# Designing a minibinder for methylated-DNA-[protein]-cysteine S-methyltransferase

The target is a methylated-DNA-[protein]-cysteine S-methyltransferase from the Terrabacteria group, a member of a family known for repairing alkylated DNA.

Target sequence: MPAAPDFAARVYAVVARVPPGRVTTYGRVARAIGDPRGARMVGWALASVVPGSDIPCHRVVNRVGLLSGGWHFGHPDVMRDLLVGEDVPFADEYRVDLDACVWDPWEDDDSAEGPPRDAGVVLDAM

Starting binder, 74 residues: QQEEAEIIIEILDSLIEMIFHLGDKIYRILRKLFPHNHLLLQLFSKFVFKILIFIDAAAEELEAEKEEEDEDQQ

Predicted starting complex, target first:
Amino acid sequence: MPAAPDFAARVYAVVARVPPGRVTTYGRVARAIGDPRGARMVGWALASVVPGSDIPCHRVVNRVGLLSGGWHFGHPDVMRDLLVGEDVPFADEYRVDLDACVWDPWEDDDSAEGPPRDAGVVLDAM
Amino acid sequence: QQEEAEIIIEILDSLIEMIFHLGDKIYRILRKLFPHNHLLLQLFSKFVFKILIFIDAAAEELEAEKEEEDEDQQ
Repeated sequence: MPAAPDFAARVYAVVARVPPGRVTTYGRVARAIGDPRGARMVGWALASVVPGSDIPCHRVVNRVGLLSGGWHFGHPDVMRDLLVGEDVPFADEYRVDLDACVWDPWEDDDSAEGPPRDAGVVLDAM
Repeated sequence: QQEEAEIIIEILDSLIEMIFHLGDKIYRILRKLFPHNHLLLQLFSKFVFKILIFIDAAAEELEAEKEEEDEDQQ
């Protein structure tokens, strides 16, 4: 079942905040948008991003750091190359070192009033 | 119950890794045998993606349920 438009917009707002050199997981995104059991819908929302979008879908990995979503990019090498170019540390050929690079959406909120919030400012055009 | 969920999650993580690497091996064979059939490679990649996203989601949902039960038990 495809994600509701406002669900997808919330996913995109969280993922857009992941900085280069860092990654997050499907479950952490689901928790950040208030739906801790929503990892399936997070995965589908990220697979539905329009080409040319600024959403860094390549910075979302599975719960153990594997690039399992990389098949959406044609082959996981594409996703890996993007992450290597951002200096993301790897523990194995297709597994990032999560302990070294995981980013939690809630860790940055206490310092920033300048970046866009997820409250209705993010356009559905994504 | 908590031990069973953890074991199932570990099995799912291992299954994801096995399917990922088997998919890569098959992909490389298909690319070698059919180097000009880009549609075949694209369809195969989408097939692997759909399998992995389903299993990833199952592992994440089971982990979320385990954490809720742990909180309720505390």

The target's site runs from an aromatic patch at W71 and H75, past N62 and S68, to a basic region containing R37, R40 and R63. Two binder helices lie against it. All structures and outcomes here are model predictions, and experiments might show different effects on binding.

Each candidate makes changes to the binder and is compared with the working design, the best so far.

## The aromatic patch and the central contacts

What does Y27H+V48L do to the starting design?

Result: It is predicted to be tolerated, but is not kept. Histidine packs against target W71 and H75 as tyrosine does, and leucine takes over valine's contact with W71.

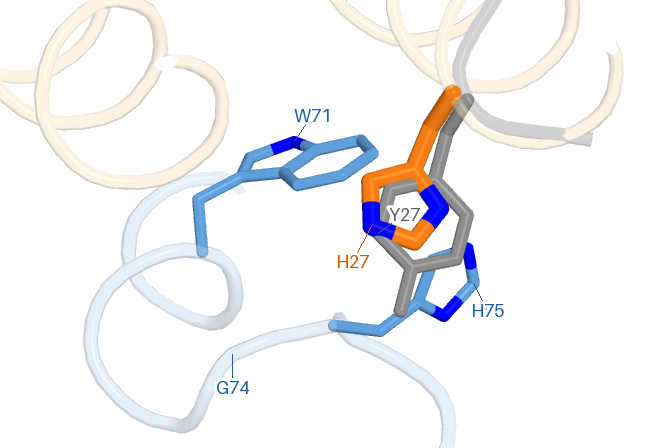
Y27H beside target W71, G74 and H75, with the old side chain gray, the new one orange and target residues blue. The close-ups each come from a single predicted structure, whose polar contacts are dashed; the text counts only contacts that most of the models share.

How does G23N+E63T fare?

Result: It scores about level, so the start stays. Binder position 23 only grazes target W71 either way. On helix 2, threonine replaces a salt bridge to target R63 with a hydrogen bond, suggesting that this charge is dispensable.

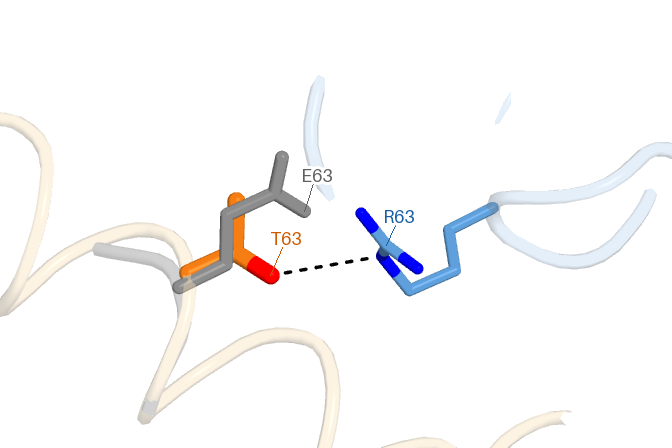
E63T beside target R63.

What comes of D13Q+I53Y+E63D?

Result: It scores much the same and is set aside. Binder Q13 loses the salt bridge to target R63, while D63 keeps its own. Tyrosine preserves packing on target G43 and W44 and adds a backbone hydrogen bond to R40, for no net gain.

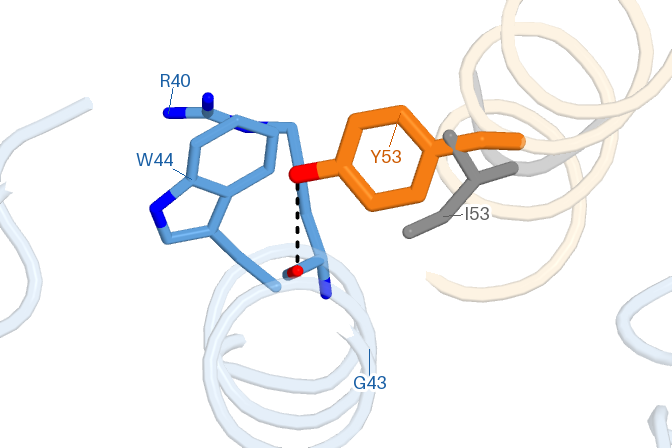
I53Y with target R40, G43 and W44.

What happens with Y27I+F49Y?

Result: It scores below the working design. Isoleucine keeps target W71 but loses H75, perhaps for want of a flat ring. Binder Y49 gains a hydrogen bond to the target's G43 backbone but leaves H72. Either change could be responsible.

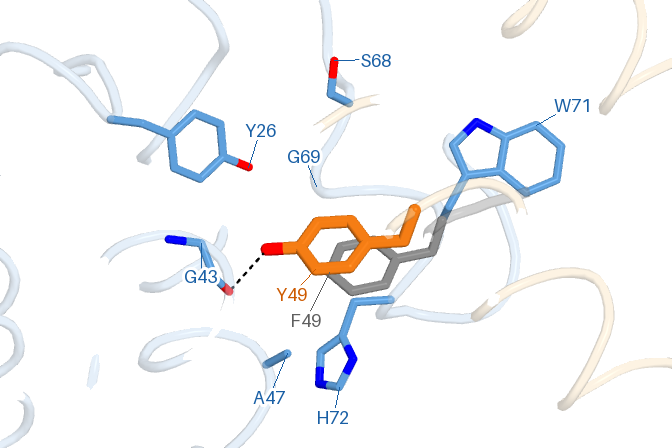
F49Y among target G43, A47, S68, W71 and H72.

What is the effect of I16A+E63Q?

Result: It is predicted to be advantageous and becomes the working design. Alanine trims a helix 1 side chain that only brushes target N62, L66 and S68, and glutamine trades the salt bridge to target R63 for a hydrogen bond. Binder L52, E60 and E61 gain packing on target W71, G27 and R37, respectively. The helices may settle more closely, though neither change is tested alone.

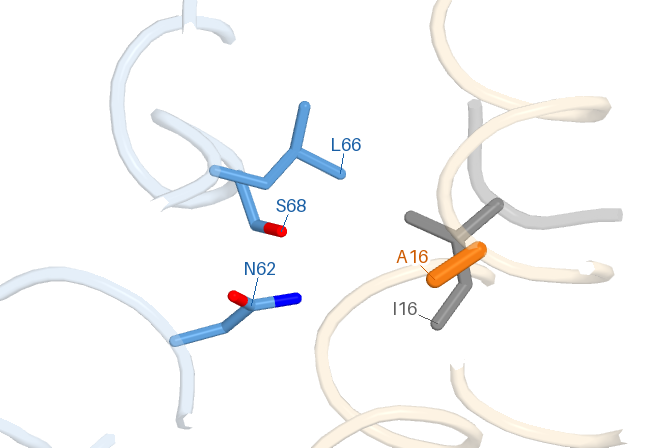
I16A near target N62, L66 and S68.

## Helix 1 and its neighbours on helix 2

How does F20Y+A57L compare?

Result: It scores far below the working design. Tyrosine retains most of phenylalanine's packing, but hydrogen-bonds to the backbone of target P76 instead of packing on that residue. Leucine extends beyond target R40 to Y26 and A39, while binder E60, E61 and A64 lose packing. Added bulk may shift helix 2.

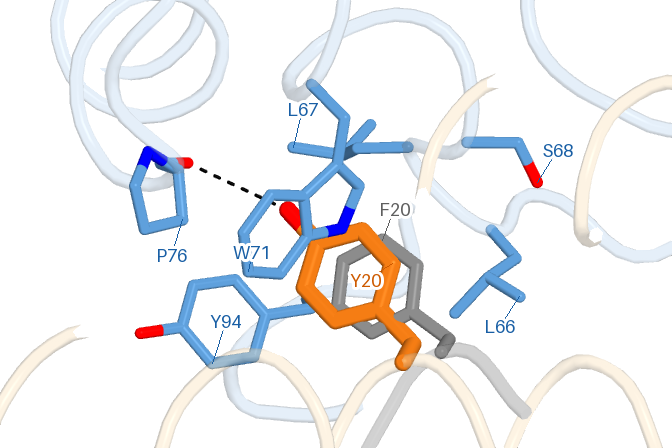
F20Y among target L66, L67, S68, W71, P76 and Y94.

What follows from D24E+I53F+D56P?

Result: It is predicted to be severely damaging. Binder E24 loses the hydrogen bond to target H75, and P56 loses those to N62 and S68. Proline also tends to distort helices, which may outweigh phenylalanine's fuller packing on target R40, G43 and W44.

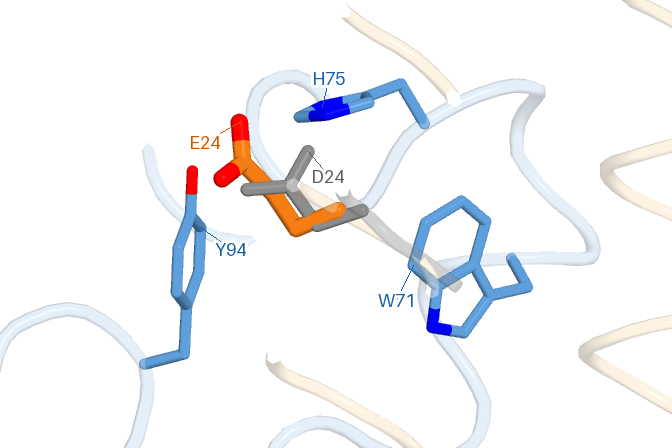
D24E with target W71, H75 and Y94.

Does Y27F+E65M make a difference?

Result: It scores about even and is not adopted. Phenylalanine still packs on target W71 and H75, so tyrosine's hydroxyl seems unnecessary. Methionine lies against target R37, as glutamate does.

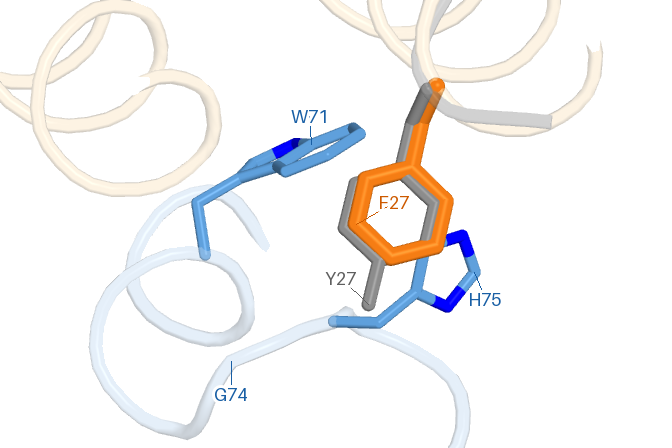
Y27F beside target W71, G74 and H75.

What about D13E+K25R?

Result: It is predicted to be tolerated, with no advantage to carry forward. The longer acid preserves the salt bridge to target R63 and the packing on V64. Binder position 25 makes no lasting target contact with either side chain.

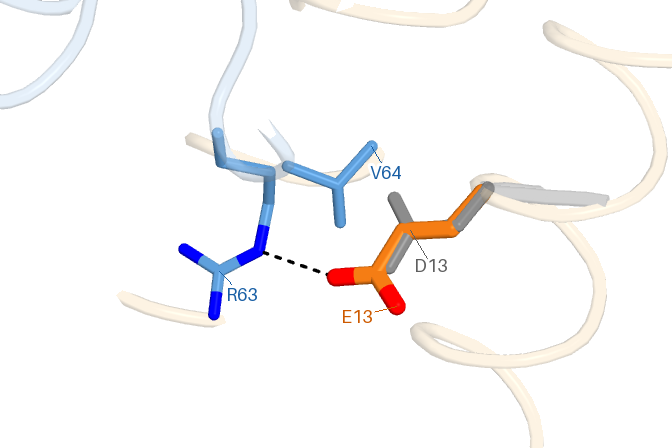
D13E with target R63 and V64.

## Helix 2 along the basic region

What does D56Y+E60S do?

Result: It is predicted to be highly damaging. Tyrosine packs on target Y26 and N62 but gives up aspartate's hydrogen bonds to N62 and S68. Serine appears too short to replace glutamate's hydrogen bond to the target's G27 backbone. Two polar anchors disappear together.

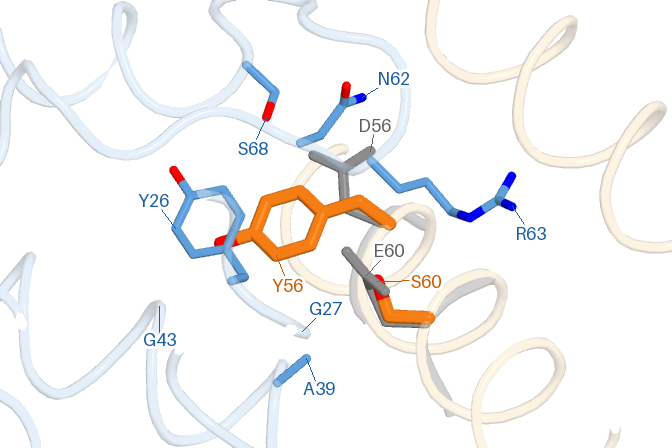
D56Y and E60S near target Y26, G27, N62, R63 and S68.

How does A59Y+E60H fare?

Result: It scores far below the working design. Tyrosine gains packing on target R63, but histidine loses the G27 hydrogen bond and only skims P36 and A39. Binder D56 also lets go of target N62.

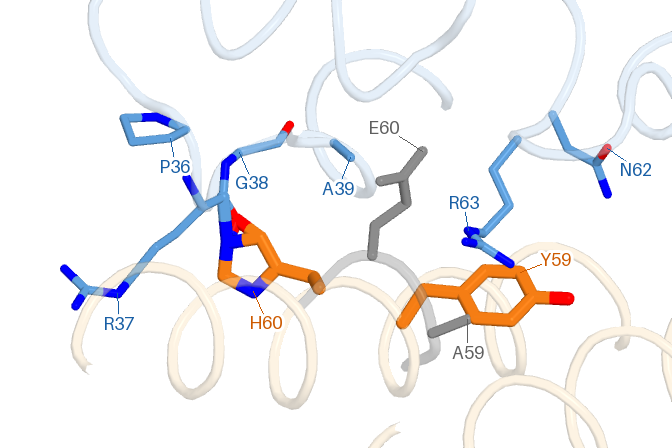
E60H and A59Y near target P36, A39, N62 and R63, with the old binder overlaid on the new pose.

What comes of D13W+E60A?

Result: The prediction is again severe damage. Tryptophan packs on target R63 without a salt bridge, and alanine loses the hold on target G27 and R63. An earlier candidate tolerates losing the charge at binder position 13, so tryptophan's bulk or the loss of E60 is the likelier cause.

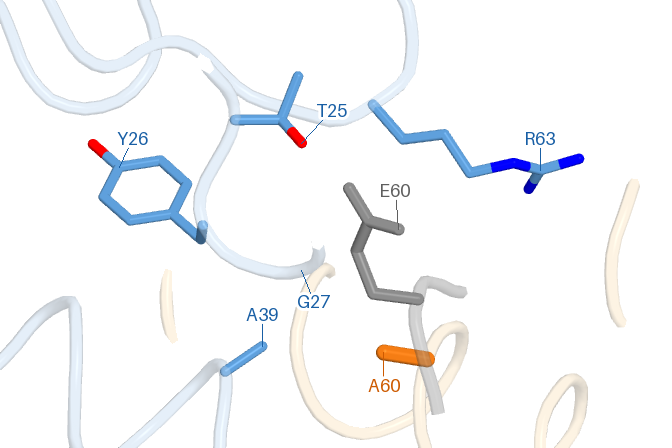
E60A near target G27, A39 and R63.

What happens with E67Q+E68Q?

Result: It scores about the same, and the working design stands. Binder position 67 stays marginal to target R31, while Q68 loses the salt bridge to R37. This link near the end of helix 2 seems to contribute little.

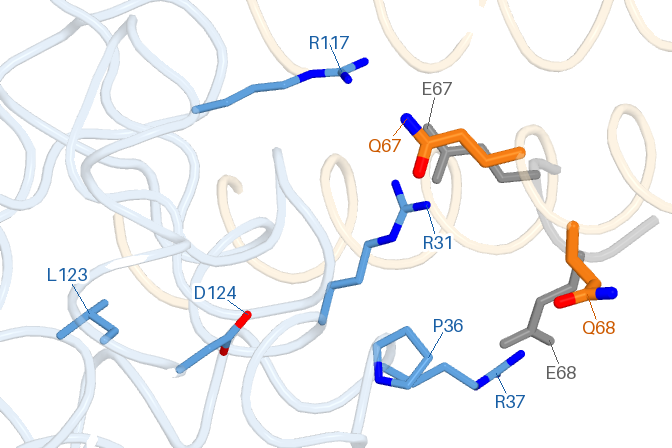
E68Q and E67Q near target R31, P36 and R37.

## Small and large side chains along the helices

What is the effect of E60G+E68G?

Result: It scores far below the working design. The hydrogen bond to target G27 and a salt bridge to R37 vanish, and binder D56 loses its bond to N62. Since losing that salt bridge is tolerated above, E60G is the stronger suspect, although either glycine could loosen the helix.

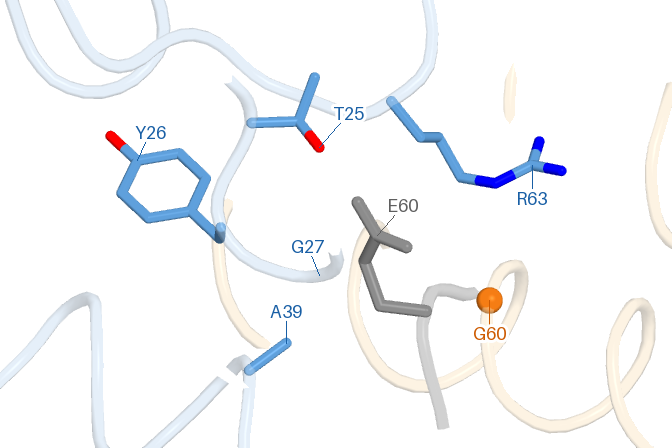
E60G near target G27, A39 and R63.

How does S45Q+A57Y+A59Y compare?

Result: It is predicted to be strongly damaging. Glutamine keeps serine's contacts with target W71 and G74. Binder Y57 packs on target R40 and Y59 hydrogen-bonds to R63, but D56 loses both N62 and S68. The rings may prop helix 2 away from the surface.

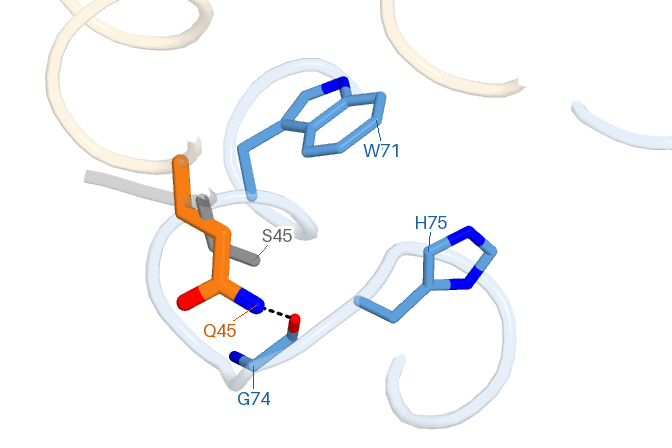
S45Q with target W71, G74 and H75.

What follows from A16G+E60Y?

Result: It scores far lower than the working design. Glycine trims an already faint contact and may destabilize helix 1. Tyrosine preserves packing on target G27, A39 and R63 but lacks the G27 hydrogen bond, and binder D56 loses its bond to N62. Filling the space seems insufficient.

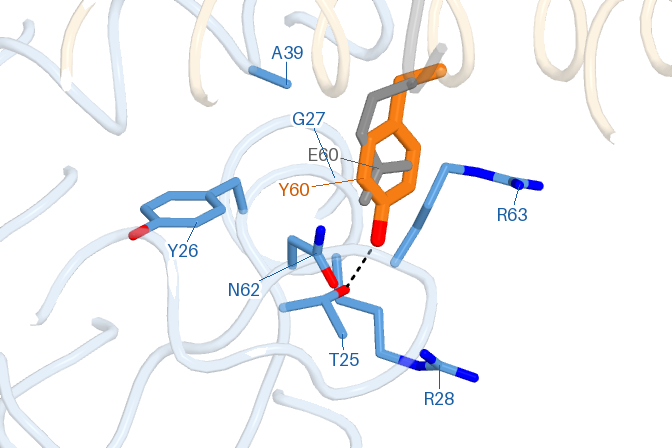
E60Y among target Y26, G27, A39, N62 and R63.

What does F49R+F54D+A64V do?

Result: It scores above the working design and replaces it. Arginine leaves target A47 and H72 but still packs on G69 and W71, and hydrogen-bonds to Y26 and the S68 backbone. Aspartate gives a previously uninvolved position a salt bridge to target R40. Valine extends packing from target P36 to R37. All three plausibly help, but their shares are unknown.

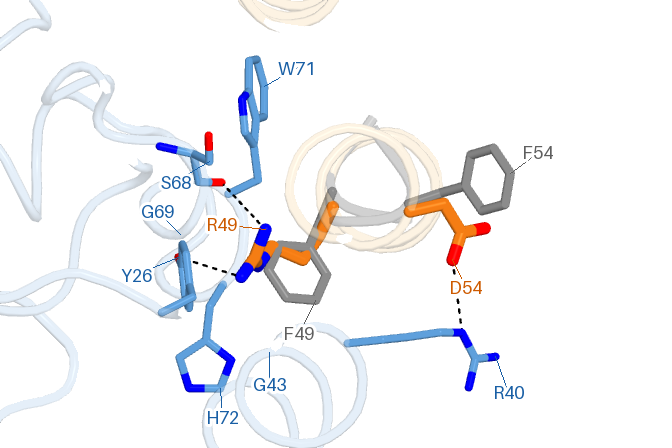
F49R and F54D with target Y26, R40, S68, G69 and W71.

## What this target wants from a binder

The best design overall carries I16A+F49R+F54D+E63Q+A64V. It scores above the start, and its interface is predicted with confidence.

Final sequence: QQEEAEIIIEILDSLAEMIFHLGDKIYRILRKLFPHNHLLLQLFSKFVRKILIDIDAAAEELQVEKEEEDEDQQ

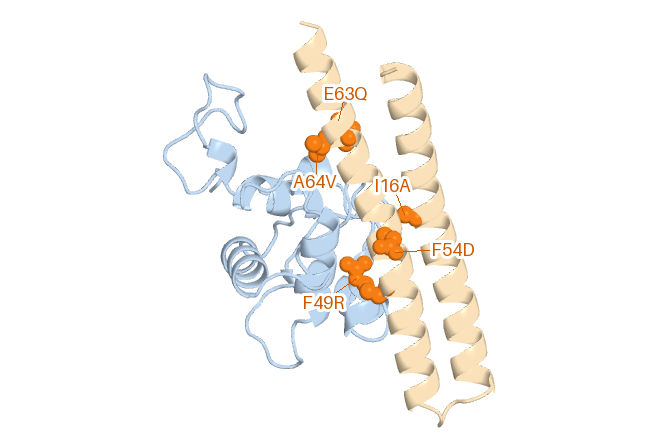
The final complex, with the target pale blue, the binder pale orange and side chains that differ from the start as orange spheres.

The predictions favor keeping two acidic anchors on helix 2: binder D56, bonded to target N62 and S68, and E60, bonded to the target's G27 backbone. Every candidate that replaces either scores far lower, though each has other changes too.

Around target W71, they favor retaining binder F20, the short acid D24 and a ring at position 27, where tyrosine, histidine and phenylalanine all serve. The best design combines these with a small residue at 16, a long hydrogen-bond donor at 49, an acid at 54, a neutral amide at 63 and a compact hydrophobic residue at 64.

The salt bridges from binder positions 13, 63 and 68 each appear dispensable. The predictions argue against proline or glycine substitutions in the helices and bulky residues at 57 or 59, and against gaining contacts at the expense of the anchors.